Side-chain changes in a minibinder for an Advenella cupin

The starting design was a 63-residue minibinder that sat with its beta strands against a cupin domain-containing protein from Advenella. Every structure described here, and every gain, loss or neutral effect, was estimated by computation and not measured.

Target sequence: MLRCVRVYTDSRGQVQAQEGTLKYDEAERGDFTTAQMSANKVFFRHTPAGLASAWHPDPNRQLVVTLKGHLAFETEAGQHFEIREGDVLFTEETGGKGHRWRMIGDEPWVRVYITLPQDAVVPFMEN

Starting binder: MEEFSDAAAYESPNILVLVRVAKDEDGDDIYKQVILMRIEDGEPTVLMTVDLDADDEIDVSFT

Backbone model:
């Protein structure tokens, strides 16, 4: 099971977070597959330790997979969650104040961004 | 007939990210994949496979 936090703009225009997972499906021949998703673009980012963001919504419907680091996130709605190595952030904000983050500890934040077509199906399962 | 070119885009004791380019017999790109794996006790588990068209962008620069 791959932990995933979904960050989205609700029907009132406020950014919320949902804890969940990305669903594993067994493929034919007994192979386990994670969600095989089409993407528009894949790129990596590195942020030196000790930084924090301003409030912002992410510009794309995307997955952000953390490869190294430890972060604290806060949403507009006042929700708090942490992101660590192996966690997936699924952002599909369509407005609002968004979220902010700060880095915890001395590690950099290394992550991969996977930008998604608007019609992509993400197999997110809320807890 | 496909041939694969795999390269590690990110590697640590716990996480491996491969970029795969599939090529035809003439050496032309057919499609690309990004394969994310977790390493636990020396055993890899595929976390996610991302499928891209041959002309889609993958930027592996960390600088």
């Amino acid at each position: 099971m791959l932990r995933c936090v979904r960050v989205y703009t609700d029907s009132r225009g406020q950014v919320q977070a949902q804890e969940g997972t990305l669903k594993y499906d067994e493929a034919e021949r007994g192979d386990f597959t994670t969600a095989q998703m089409s993407a528009n673009k894949v790129f990596f980012r590195h942020t030196p330790a000790g930084l924090a963001s301003a409030w912002h919504p992410d510009p794309n419907r995307q997955l952000v997979v953390t490869l190294k680091g430890h972060l604290a996130f806060e949403t507009e709605a006042g929700q708090h969650f942490e992101i660590r190595e192996g966690d997936v952030l699924f952002t599909e904000e369509t407005g609002g104040k968004g979220h902010r983050w700060r880095m915890i500890g001395d590690e950099p934040w290394v992550r991969v961004y996977i930008t998604l077509p608007q019609d992509a199906v993400v197999p997110f399962m809320e807890n | 007939m496909e041939e694969f070119s795999d390269a590690a885009a990110y590697e640590s004791p716990n996480i491996l990210v491969l970029v795969r380019v599939a090529k035809d017999e003439d050496g032309d790109d057919i499609y690309k994949q990004v394969i994310l794996m977790r390493i636990e006790d020396g055993e890899p588990t595929v976390l996610m496979t991302v499928d891209l068209d041959a002309d889609d962008e993958i930027d592996v620069s960390f600088t």

The binder's fourth strand and the loop after it ran along the target, making backbone hydrogen bonds to target Met37, Ala39, Val42 and Phe44. Its other strands covered a hydrophobic surface that included target Val42, Phe44 and Leu67. Each variant was made from, and compared with, the best design so far, called the parent sequence.

The first variant was p.Thr49Val, in the fourth strand, where threonine rested against target Gln36. It was predicted to be neutral and was not kept. Valine preserved that contact and added a backbone hydrogen bond with target Met37, without evident benefit.

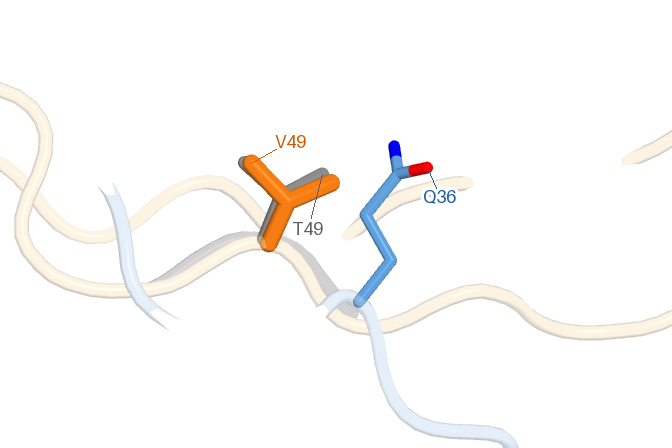
The p.Thr49Val change beside target Gln36, with the old side chain gray, the new one orange and target residues blue. Only one of the repeated predictions is pictured each time, with dashes for its possible hydrogen bonds; the description keeps to bonds found in a majority of the models.

In the same strand, p.Leu47Val shortened a leucine that touched target Leu2 and hydrogen-bonded through its backbone to Thr34. The change was computed to be favorable and entered the parent sequence. Valine kept both interactions and added a backbone-to-backbone bond with Thr34. Its beta-branched shape suits strands, which may have helped the chains pair.

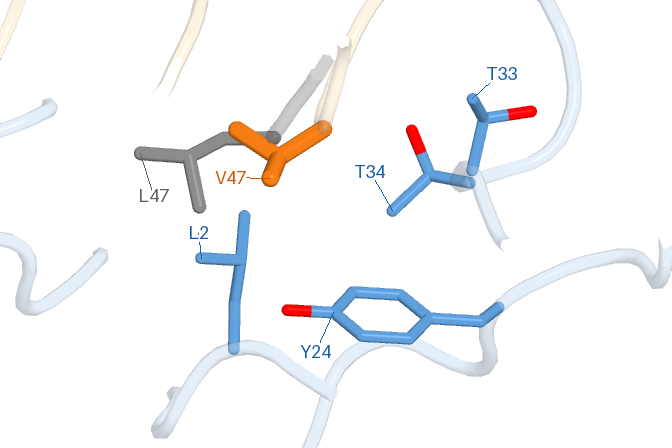
The p.Leu47Val change among target Leu2, Tyr24, Thr33 and Thr34.

Next door, p.Val46Pro replaced a valine lying against target Thr33. Predicted to be beneficial, it was carried forward. Proline only grazed the target, but binder Leu36 regained a contact with target Val65, and binder Val50 reached target Met37. The rigid ring may have helped by positioning the strand.

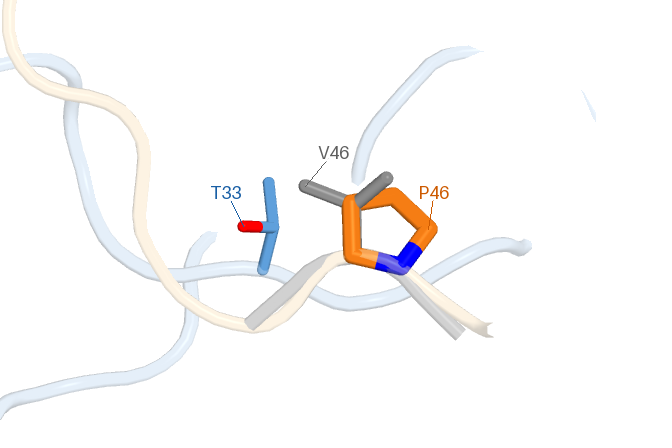
The p.Val46Pro change beside target Thr33.

The variant p.Ile15Leu + p.Val60Thr altered a second-strand isoleucine touching target Leu67 and Glu85, and a loop valine skimming target Phe44. The pair was predicted to be helpful and joined the parent sequence. Both positions kept their contacts, while binder Leu36 and Pro46 gained target Leu2 and Thr34, respectively, and binder Arg38 hydrogen-bonded to the backbone of target Met1. A small shift in seating might explain the gain, but neither change could be credited alone.

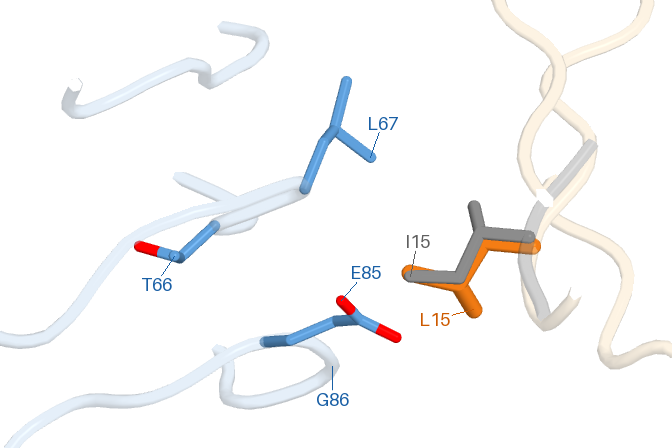
The p.Ile15Leu change near target Leu67 and Glu85.

Near the binder's C terminus, p.Phe62Gln exchanged a ring that lay against target Phe44 and Val110 for a polar amide. This was computed to be strongly unfavorable, and no reliable binding arrangement emerged. Glutamine probably could not replace the ring's hydrophobic packing.

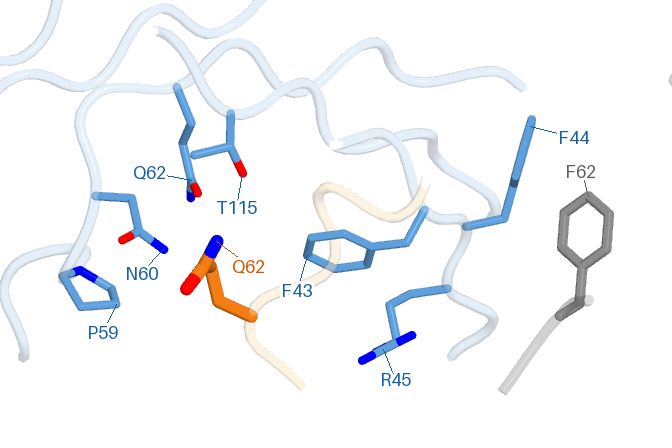
The p.Phe62Gln change, overlaid on the parent's pose, with target Phe43, Phe44 and Arg45.

In p.Val34Leu + p.Asp51Thr, the original third-strand valine touched target Val42, and the aspartate paired its backbone with target Met37 and Ala39. The combination was predicted to be harmless, though no improvement, so the parent sequence stood. Threonine kept the backbone bonds and leucine also reached target Ile114, but losses elsewhere, including binder Glu57's salt bridge to target Lys41, may have offset any gain.

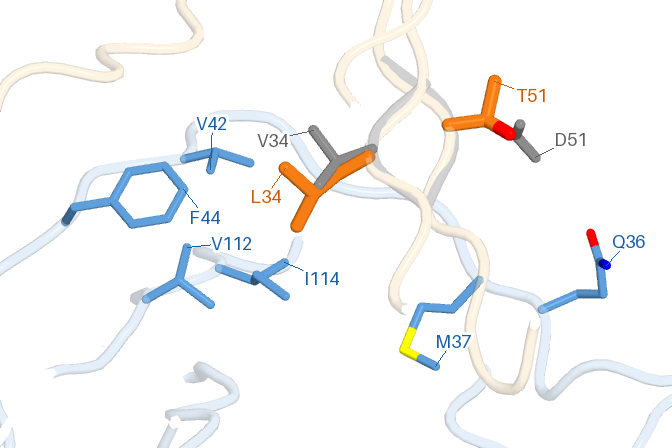
The p.Val34Leu + p.Asp51Thr changes with target Gln36, Met37, Val42 and Ile114.

The variant p.Val50Pro + p.Phe62Gln replaced a fourth-strand valine touching target Met37, Ala39 and Ile114, along with the ring on target Phe44 and Val110. It was predicted to be highly deleterious. The binder could not be placed with confidence, as with the glutamine alone, so the proline's part was unclear.

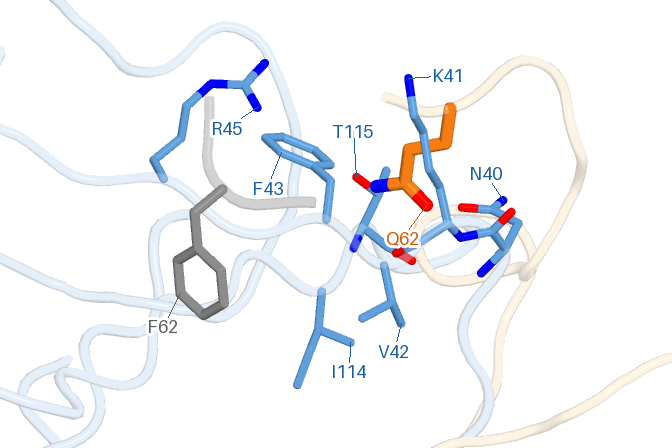
The p.Phe62Gln change in this variant, overlaid on the parent's pose, with target Lys41, Val42 and Phe43.

On its own, p.Val50Pro removed the same valine from beside target Met37, Ala39 and Ile114. The change was computed to be very unfavorable and gave no dependable complex. Unlike position 46, this site lay within the paired stretch of strand, where proline likely distorted the backbone and disturbed packing.

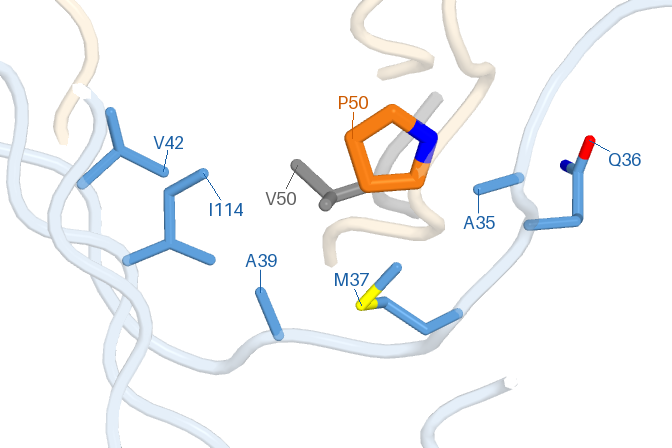
The p.Val50Pro change, overlaid on the parent's pose, with target Met37, Ala39 and Ile114.

At the binder's last residue, p.Thr63Val replaced a threonine that only brushed target Phe44, Arg45 and His46. It was predicted to be neutral and was left behind. Valine settled against Arg45, while fourth-strand contacts with target Thr34 and Ala35 disappeared, perhaps an even trade.

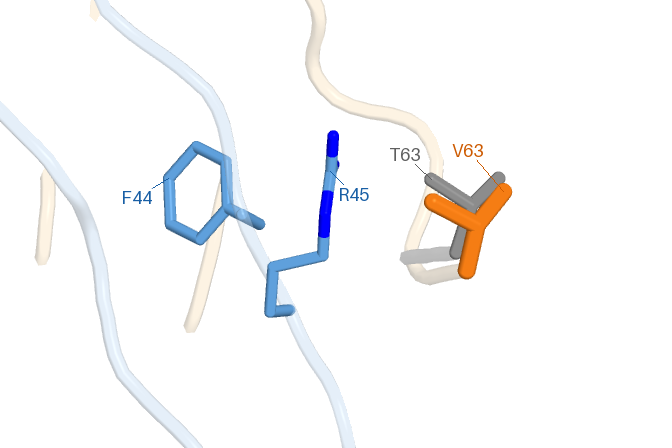
The p.Thr63Val change beside target Phe44 and Arg45.

The pairing p.Val34Leu + p.Phe62Gln changed the valine on target Val42 and the phenylalanine on target Phe44 and Val110. It was predicted to be severely harmful, leaving the binder's position uncertain. Losing the ring was probably enough to account for this.

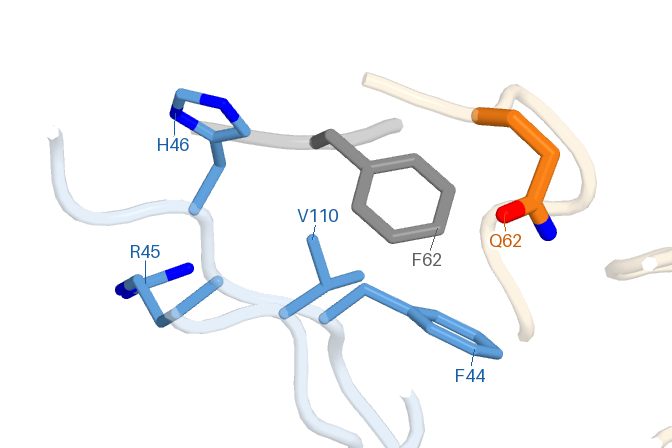
The p.Phe62Gln change in this variant, overlaid on the parent's pose, with target Phe44, His46 and Val110.

Alone, p.Val34Leu lengthened the side chain facing target Val42. This was computed to be unfavorable. Leucine again reached target Ile114, but the fourth strand lost contacts with target Thr34 and Ala35, including a backbone bond. The extra bulk may have nudged the binder aside, a cost that p.Asp51Thr had apparently balanced earlier.

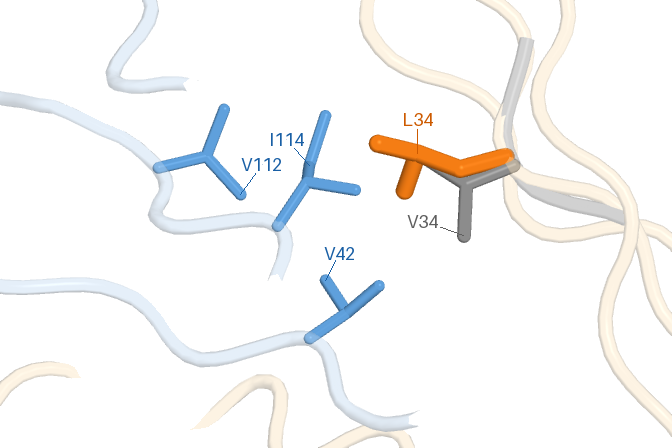
The p.Val34Leu change with target Val42, Val112 and Ile114.

In the second strand, p.Val17Lys replaced a valine nestled against target Phe44 and Leu67. It was predicted to be strongly deleterious, with no trustworthy placement of the binder. Burying a charge against those hydrophobic residues was the likely problem.

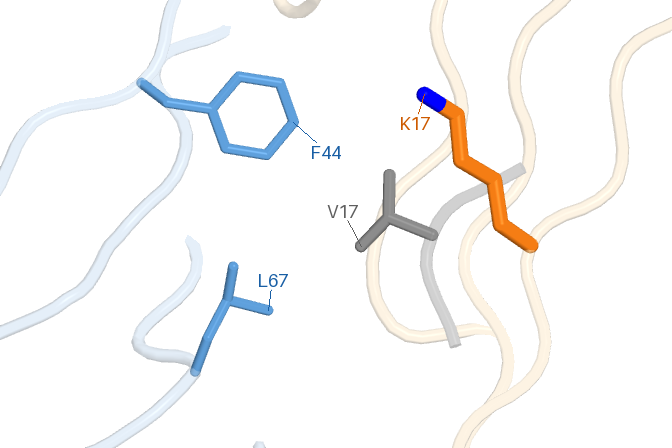
The p.Val17Lys change, overlaid on the parent's pose, with target Phe44 and Leu67.

The variant p.Val50Pro + p.Asp51Thr changed neighbors that both met target Met37 and Ala39, the first by packing and the second by backbone bonds. Together they were computed to be very unfavorable, and the complex was poorly defined. Threonine evidently did not rescue the proline.

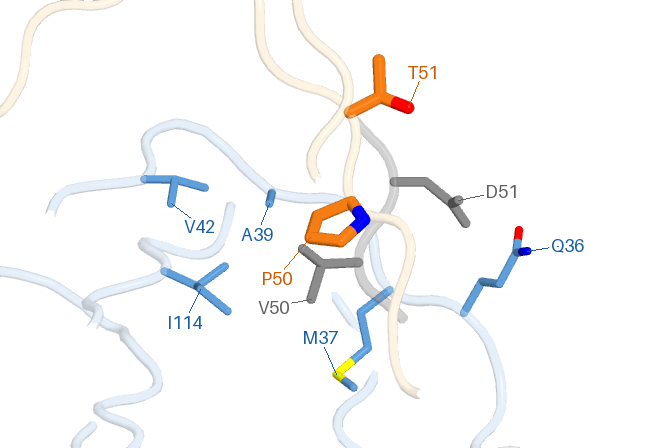
The p.Val50Pro + p.Asp51Thr changes with target Gln36, Met37, Ala39 and Ile114.

With p.Met48Ala, a fourth-strand methionine touching target Leu2, Ala35 and Met37 was trimmed to a methyl group. The change was predicted to be very harmful, and no convincing fit was found. Alanine was presumably too small to fill the space among those residues.

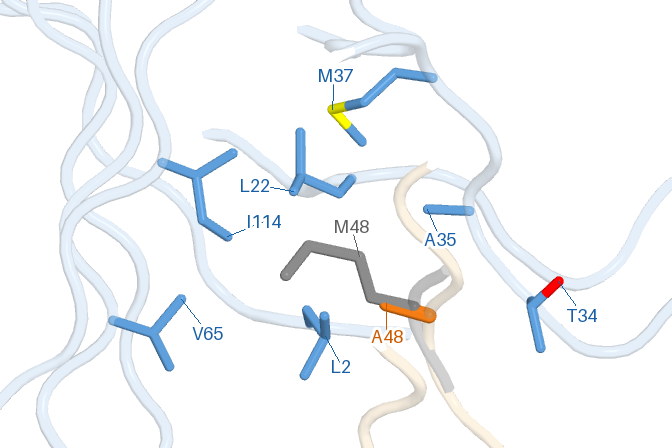
The p.Met48Ala change, overlaid on the parent's pose, with target Leu2, Ala35 and Met37.

Next came p.Val47Ile + p.Thr60Val. Binder Val47 touched target Leu2 and Tyr24 and paired with the backbone of Ala35, while binder Thr60 lightly met target Phe44. The variant was predicted to be deleterious. Position 60 stayed peripheral, but isoleucine lost the backbone bond and scarcely reached the target. Valine may fit here better than either larger residue, although the changes were not separated.

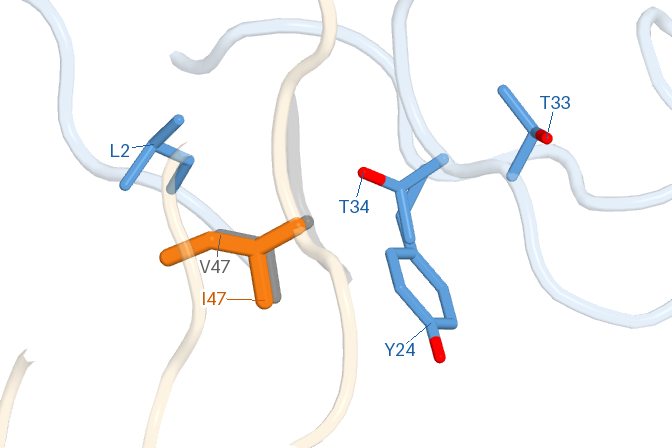
The p.Val47Ile change among target Leu2, Tyr24, Thr33 and Thr34.

In p.Leu52Tyr + p.Asp56Glu, the original strand leucine lay along target Ala39 through Val42, and the loop aspartate touched target Asn40. The pair was computed to be highly unfavorable and could not be reliably positioned. Tyrosine may have been too bulky, but the glutamate could also have contributed.

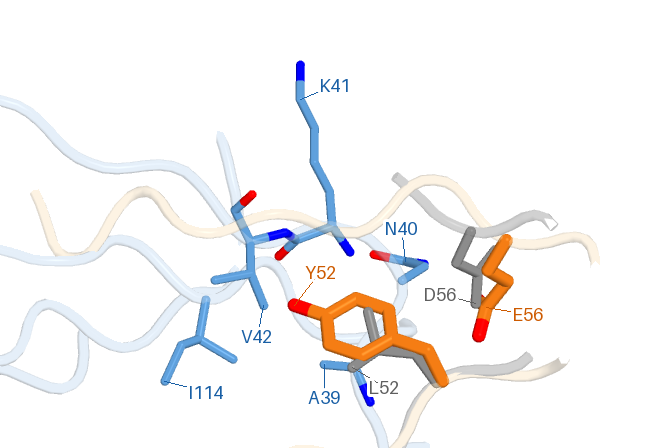
The p.Leu52Tyr + p.Asp56Glu changes, overlaid on the parent's pose, with target Ala39, Asn40, Lys41 and Val42.

The variant p.Ala9Tyr + p.Asp59Lys replaced a first-strand alanine on target Phe44 and a loop aspartate that touched target Phe43 and paired with the backbone of Val42. It was predicted to be severely harmful. Tyrosine still met Phe44, and lysine gained a backbone bond there but lost Phe43. Contacts with target Met1, Leu2 and Thr34 were also lost. Crowding by tyrosine or the reversed charge might have been responsible, though the contacts did not explain so large a drop.

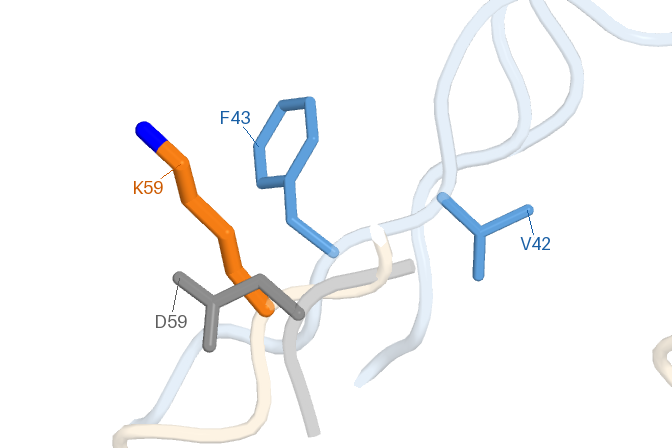
The p.Asp59Lys change beside target Val42 and Phe43.

The best design overall carried p.Ile15Leu + p.Val46Pro + p.Leu47Val + p.Val60Thr. Against the start, this set was computed to be strongly favorable, with a confidently predicted interface.

Final binder: MEEFSDAAAYESPNLLVLVRVAKDEDGDDIYKQVILMRIEDGEPTPVMTVDLDADDEIDTSFT

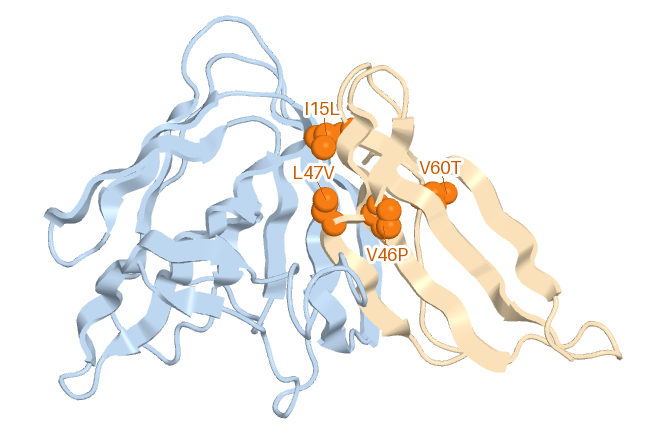
The final complex, with the target pale blue, the binder pale orange and the side chains that differ from the start as orange spheres.

The predictions favored a binder whose fourth strand and following loop paired with the backbone of target Ala35, Met37, Ala39 and Val42. Along that binder strand, they preferred proline at 46, a compact valine at 47, a long hydrophobic methionine at 48, valine at 50 and, less certainly, leucine at 52. Elsewhere on the binder, they favored small hydrophobic residues at 17 and 34 and an aromatic ring at 62 to cover target Phe44 and Val110. Binder Leu15 and Thr60 were supported only as a pair, while positions 49 and 63 tolerated valine. The predictions argued against proline within the paired strand, charged or polar replacements at 17 and 62, a shortened side chain at 48, and added bulk where a smaller residue already fitted.